Interviewer: The target is a zinc ribbon domain-containing protein from Streptomycetaceae: MPVRYRAACPDCRASFELTPGALRLAIGASRRTTFYSFTCPECGAAVRKPAGERIVELLSGGGVSTLRLHPTTS

The starting nanobody, numbered sequentially along its chain, is: QVQLVESGGGSVQAGGSLRLSCAASGSLLVIVSMGWYRQAPGKQRELVAAIDIHGKTDYADFVKGRFTISRDNAKNTVYLQMNSLKPEDTAVYYCKAAEFVLDDDDYDYNYWGQGTQVTVSS

The two are predicted to dock like this:
């Protein structure tokens, strides 16, 4: 059974479940450039929120597509 | 809408063993941690053991290797194997599950079971 994340839309306030495929994780050089994103399934709003280390671990561990925005040491 | 179903409690003589089970039913949401707390009469509820989605465990000092927590992520079920039980382990044991929520503050929403009695007689 696939992992699902409970999320809420800040624009329409709907609450819903997202599969890992509905989320994107961007990891930048700093905390300010590290965020996750999704499109609200109810209203279509593009949602982007900062992702701290805990969020990064939980999303990447669940199979969310991850994009590195800046070169970093491996 | 997550419900926790506890089982495995009961009475046992000192030195004995019990295995507690707690299944989370309902939506198959990300349950980032599950664990057991206990409360004896006149005492505050205290952590016994917890395990996160990656299998990292956290045990209270009083466990001293006597209890083992494990988790079946496919079933959203946590188990507590309690060995070498002592009368001071007598308490109501509560299952806890924390659901990860992507909301304004990205917080854990906690669910609690109703509790299962564990009684250890000398």
């Amino acid at each position: 059974m696939p992992v699902r994340y409970r999320a809420a839309c800040p624009d329409c306030r709907a609450s819903f479940e997202l599969t890992p495929g509905a989320l994107r994780l961007a990891i930048g050089a700093s905390r300010r450039t590290t965020f996750y994103s999704f499109t609200c399934p109810e209203c279509g709003a593009a949602v982007r929120k900062p992702a701290g280390e805990r969020i990064v671990e939980l999303l990447s561990g669940g199979g969310v597509s991850t994009l590195r925005l800046h070169p970093t040491t491996s | 809408q997550v419900q926790l179903v506890e089982s495995g409690g009961g009475s046992v003589q000192a030195g004995g063993s019990l295995r507690l089970s707690c299944a989370a039913s309902g939506s198959l949401l990300v349950i980032v941690s599950m664990g057991w707390y206990r409360q004896a009469p006149g005492k505050q509820r205290e952590l016994v053991a917890a395990i996160d989605i990656h299998g990292k465990t956290d045990y209270a000092d009083f466990v001293k290797g006597r209890f083992t927590i494990s988790r079946d992520n496919a079933k959203n079920t946590v188990y507590l194997q309690m060995n070498s039980l002592k009368p001071e382990d007598t308490a109501v044991y509560y299952c806890k599950a924390a659901e990860f929520v992507l909301d304004d503050d990205d917080y854990d929403y906690n669910y609690w079971g109703q509790g299962t009695q564990v009684t250890v007689s000398s």

Designer: All the structures and binding effects we discuss are computed predictions, and none is an experimental measurement.

Interviewer: Does the nanobody's F100W variant represent an improvement in predicted binding?

Designer: No, a regression. The mutation replaces Phe100 in CDR3, the binder's third binding loop, with a larger aromatic side chain. Neither version has a reliable placement on the target, so there are no contacts to explain the loss. The starting design remains our reference, the best so far, on which each step builds.

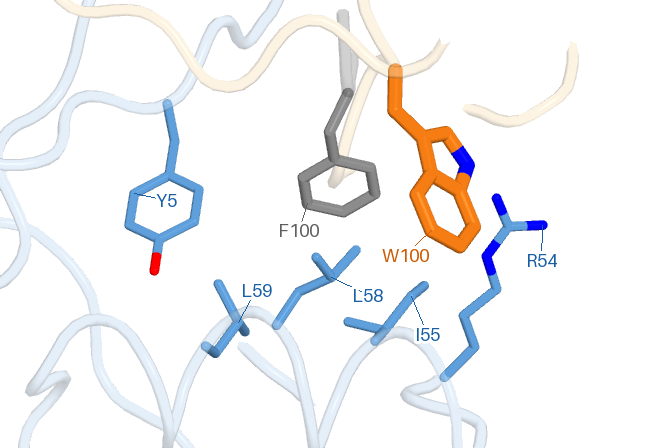
F100W is shown with target Tyr5, Arg54, Ile55, Leu58 and Leu59, with the old side chain gray, the new one orange and the target residues blue. Each close-up shows one of several predicted models, with close polar atoms joined by dashes; only those that persist from model to model count as bonds in the text.

Interviewer: Does V101T leave predicted binding unchanged?

Designer: Yes, essentially unchanged. Threonine keeps the branched shape of the binder's Val101 in CDR3 but trades a methyl group for a hydroxyl. That added polarity seems tolerated, although the pose is uncertain with either residue. The reference keeps valine.

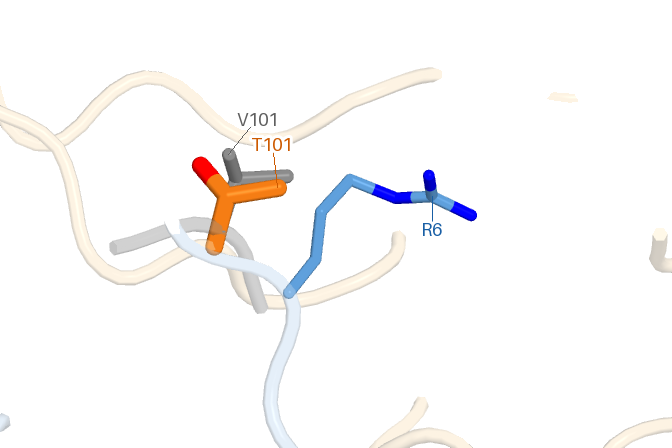
V101T is shown with target Arg6.

Interviewer: Is L102R a gain-of-affinity substitution?

Designer: No, it reduces predicted affinity. The binder's Leu102, also in CDR3, goes from a hydrophobic side chain to a long, positively charged one. Such a charge is costly to bury without a partner, but neither complex is defined well enough to say whether that happens here.

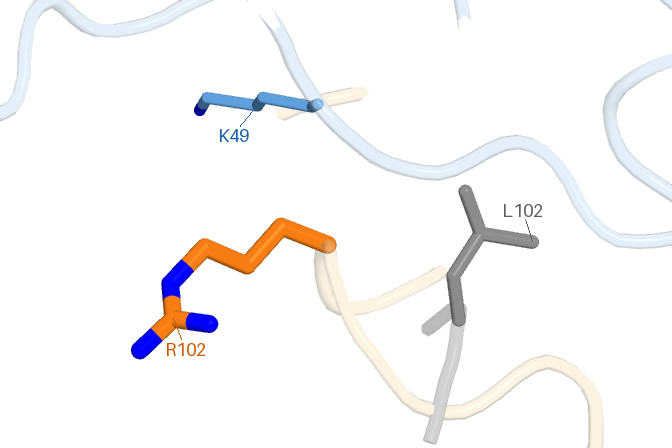
L102R is shown with target Lys49, with the old binder superimposed on the new pose.

Interviewer: How would you classify the effect of F100Y on affinity: enhancing, neutral or detrimental?

Designer: Detrimental, by prediction. Tyrosine preserves the ring of the binder's Phe100 and adds only a hydroxyl. The contacts remain unresolved, but together with the tryptophan result, this suggests that being aromatic is not enough at this position.

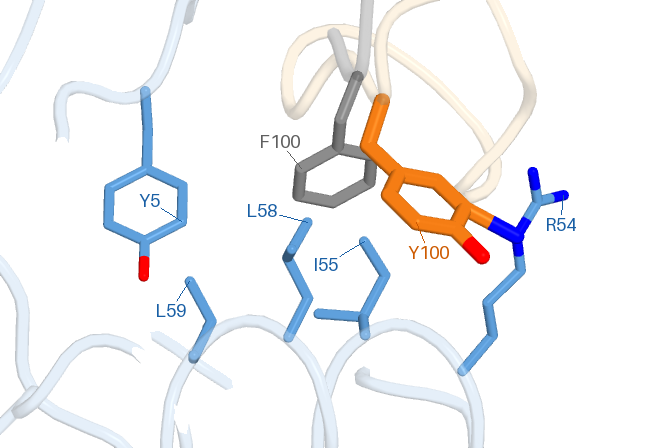
F100Y is shown with target Tyr5, Arg54, Ile55, Leu58 and Leu59.

Interviewer: Does V30E improve binding to the target?

Designer: No, modelled binding worsens. The binder's Val30, in CDR1, is small and nonpolar, whereas glutamate is longer and negatively charged. The position may prefer a hydrophobic residue, though I infer that without a dependable pose for either version.

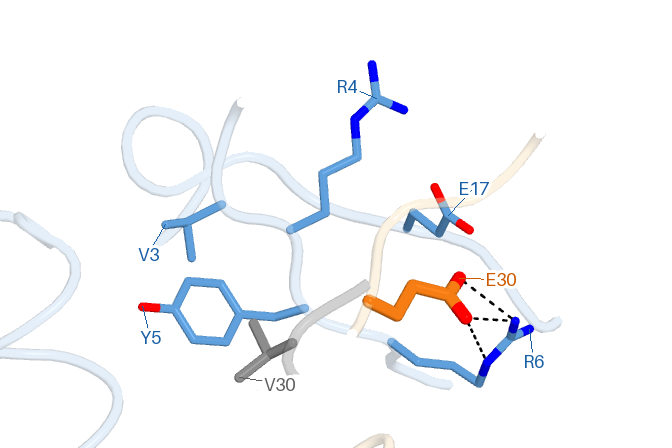
V30E is shown with target Val3, Arg4, Tyr5, Arg6 and Glu17.

Interviewer: Does F100N leave binding unchanged?

Designer: No, predicted binding goes down. Asparagine replaces the ring of the binder's Phe100 with a small polar amide, and the placement stays uncertain. All three replacements add a polar group and alter the shape, so this CDR3 position may need a plain hydrophobic ring.

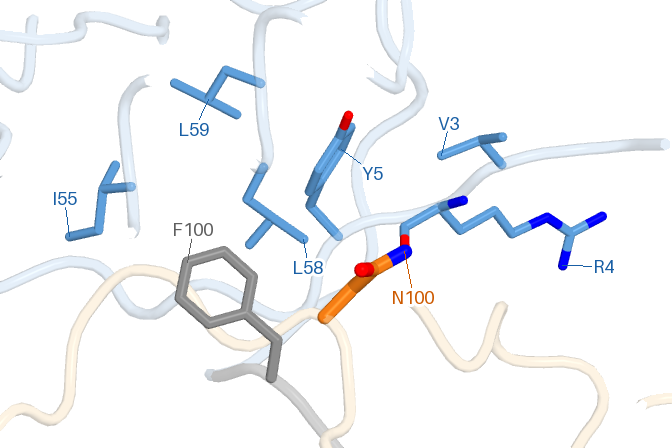
F100N is shown with target Val3, Arg4, Tyr5, Ile55, Leu58 and Leu59.

Interviewer: Does L102Y bring a gain in affinity?

Designer: No, computed affinity falls. Tyrosine is uncharged, so charge alone cannot account for both losses at the binder's Leu102. Tyrosine and arginine are each larger and more polar than leucine, which may be the shared problem, but I have no trustworthy contacts to confirm it.

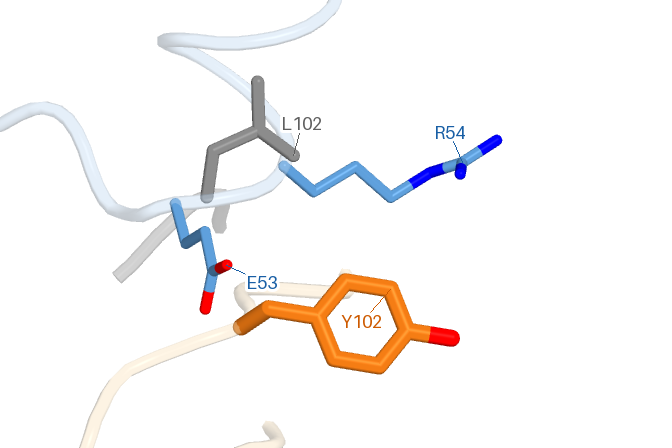
L102Y is shown with target Glu53 and Arg54, with the old binder overlaid on the new pose.

Interviewer: Is L29V enhancing, neutral or detrimental?

Designer: Neutral for predicted affinity. With Leu29 in CDR1, the binder has no settled placement. With the shorter valine it can be placed, but that residue only grazes target Arg4 and Glu17. Such light contact seems to add little, and the mutation is not carried forward.

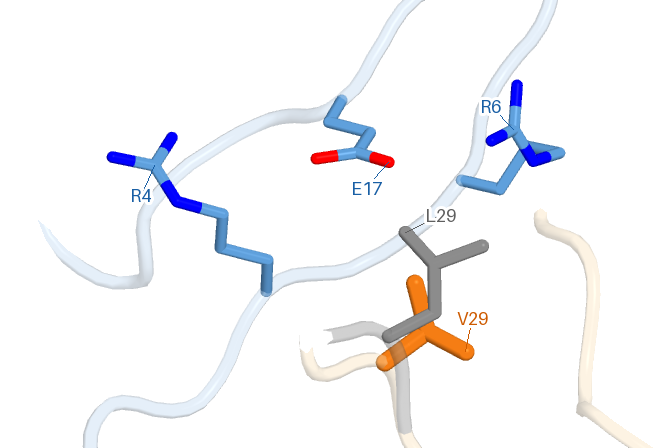
L29V is shown with target Arg4, Arg6 and Glu17.

Interviewer: Does the V32F variant represent an improvement in binding?

Designer: No, a predicted regression. The binder's Val32, in CDR1, gives way to a much larger, rigid ring. There may be too little room for it, but both poses are too uncertain to identify a clash.

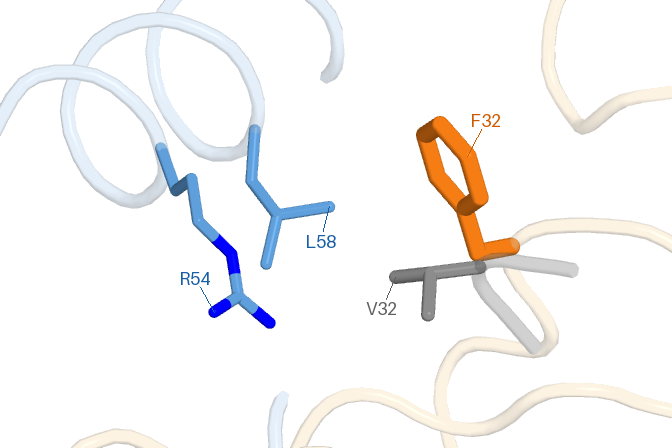
V32F is shown with target Arg54 and Leu58.

Interviewer: Does binding stay the same with L29E?

Designer: No, it goes down in the prediction. Position 29 of the binder tolerates valine, so glutamate's charge or length may be what hurts. Glutamate can pair with arginine in principle, but no reliable pose supports such a pairing here.

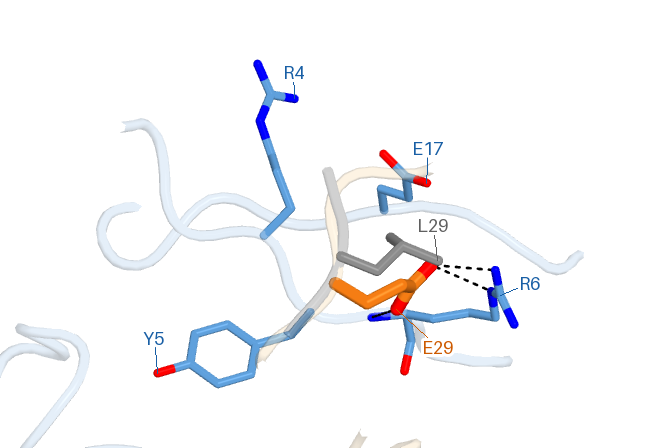
L29E is shown with target Arg4, Tyr5, Arg6 and Glu17.

Interviewer: Do V32L and V101I together give a gain in affinity?

Designer: No, they reduce predicted affinity. Each adds a carbon to a binder valine, one in CDR1 and one in CDR3. With no clear contacts before or after, and neither mutation tried alone, I cannot assign the loss to either. Extra hydrophobic bulk does not automatically help.

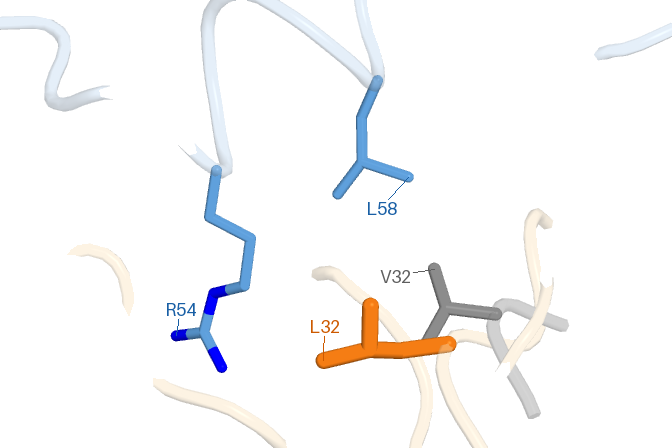
V32L is shown with target Arg54 and Leu58.

Interviewer: How would you classify V101T combined with Y109D?

Designer: Detrimental to modelled affinity. Both sit in the binder's CDR3, and the pose is unresolved with or without them. V101T alone is about neutral, so suspicion falls on exchanging the Tyr109 ring for a small acid, although the combination could also be responsible. The reference is still the starting design.

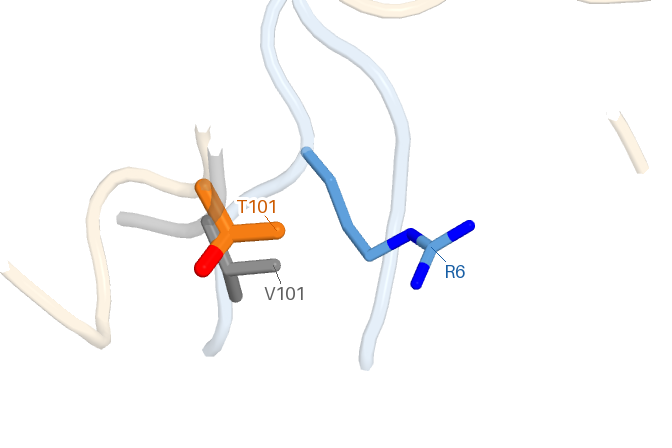
V101T is shown with target Arg6.

Interviewer: Does V30L represent an improvement in binding?

Designer: Yes, a predicted improvement, and it becomes the reference. The binder with Val30 has no dependable placement, whereas Leu30 rests against target Val3, Tyr5 and Leu58. Leucine's longer reach probably lets CDR1 cover this hydrophobic patch, where a loop, a strand and a helix come together. That would also fit the loss with glutamate, whose charge suits such a surface poorly.

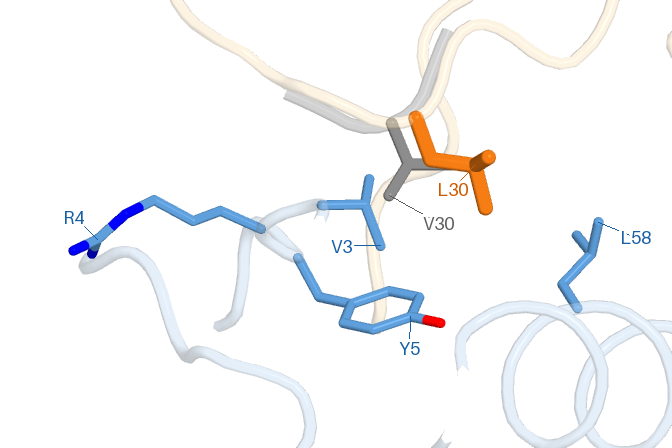
V30L is shown with target Val3, Arg4, Tyr5 and Leu58.

Interviewer: On that reference, does L29A leave binding unchanged?

Designer: No, predicted binding goes up, and L29A joins V30L in the reference. The binder's Leu29 lies against target Arg4 and Glu17, while Ala29 sits against target Arg6. A backbone hydrogen bond between binder Leu28 and target Arg4 is lost, so the contacts do not fully explain the gain. A small side chain may let CDR1 settle more comfortably along the target strand. Valine's neutral result and glutamate's loss are compatible with that, though both come from designs without Leu30.

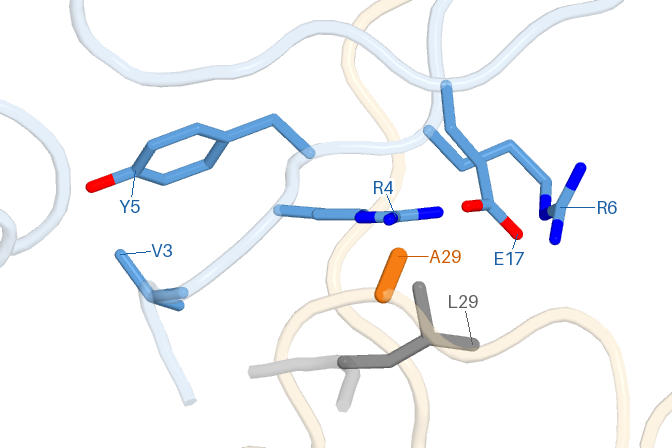
L29A is shown with target Val3, Arg4, Tyr5, Arg6 and Glu17.

Interviewer: Are H54Y and D105E a gain-of-affinity pair?

Designer: Yes, computed affinity improves, and both enter the reference. In CDR2, the binder's His54 hydrogen-bonds to Glu57 on the target helix. Tyr54 packs against that same residue, offering it a broader ring. In CDR3, neither Asp105 nor the longer Glu105 keeps a consistent contact with the target. Elsewhere, binder Leu102 gains packing against target Ile55. Better packing plausibly explains the result, but the mutations arrive together, so neither can take the credit alone.

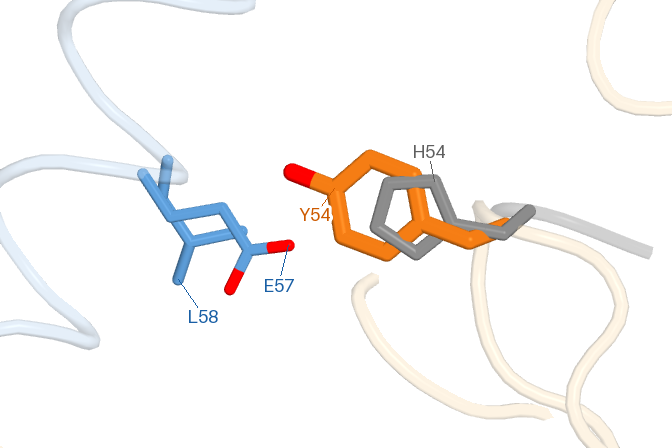
H54Y is shown with target Glu57 and Leu58.

Interviewer: Is the effect of L28V enhancing, neutral or detrimental?

Designer: Enhancing for predicted affinity, so it is kept too. The binder's Leu28, in CDR1, only brushes target Arg4 and Glu17, and Val28 touches those and Arg6 just as lightly. However, neighboring binder Ser27 gains a backbone hydrogen bond to target Arg6. The benefit may therefore be indirect: valine branches close to the backbone and could favor a loop shape that brings Ser27 into position.

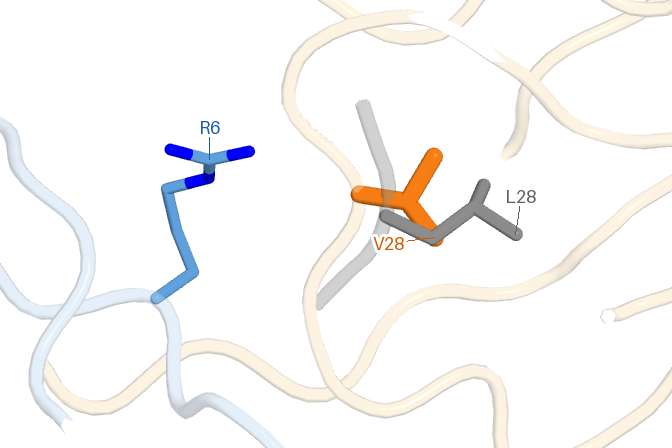
L28V is shown with target Arg6.

Interviewer: Which design is best overall?

Designer: The one carrying L28V, L29A, V30L, H54Y and D105E. Its predicted binding is far better than the starting design's, though confidence in the modelled interface is only moderate.

Its sequence is: QVQLVESGGGSVQAGGSLRLSCAASGSVALIVSMGWYRQAPGKQRELVAAIDIYGKTDYADFVKGRFTISRDNAKNTVYLQMNSLKPEDTAVYYCKAAEFVLDDEDYDYNYWGQGTQVTVSS

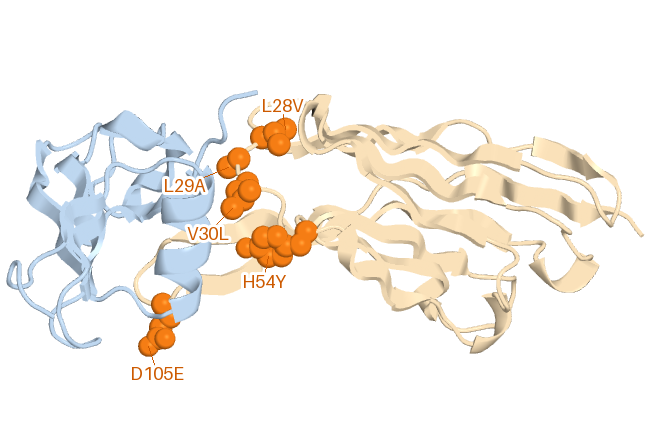
The whole final complex is shown with the target pale blue, the binder pale orange and the side chains that differ from the start as orange spheres.

Interviewer: What does this target want from a binder?

Designer: The predictions favor hydrophobic packing across the target's strand and helix, supported by backbone pairing. In CDR1, Leu30 covers target Val3, Tyr5 and Leu58 and pairs its backbone with that of target Arg4, while binder Val32 also meets Leu58. In CDR3, Phe100 lies against target Tyr5, Arg54, Ile55 and Leu58. Binder Leu102 contacts target Ala7, Tyr36 and Ile55, and its backbone pairs with target Arg6 and Ala8. These largely nonpolar surroundings may explain why the more polar replacements at binder positions 100 and 102 fare worse.

Around that core, the predictions favor acidic side chains facing the target's positive charges. Binder Glu99 forms a salt bridge with target Arg6, binder Asp104 with target Lys49, and binder Asp106 and Asp108 with target Arg54. Binder Val101 and Asp103 rest against target Arg6 and Ala8, respectively. Binder Ser27 hydrogen-bonds to target Arg6 and Glu17, and in the final model binder Tyr54 both packs against and hydrogen-bonds to target Glu57.

On the binder, then, the predictions favor valine at 28, a small alanine at 29, leucine at 30 and 102, a compact valine at 32 and phenylalanine at 100. They argue against glutamate at 29 or 30, a bulky ring at 32, and larger or more polar side chains at 100 and 102.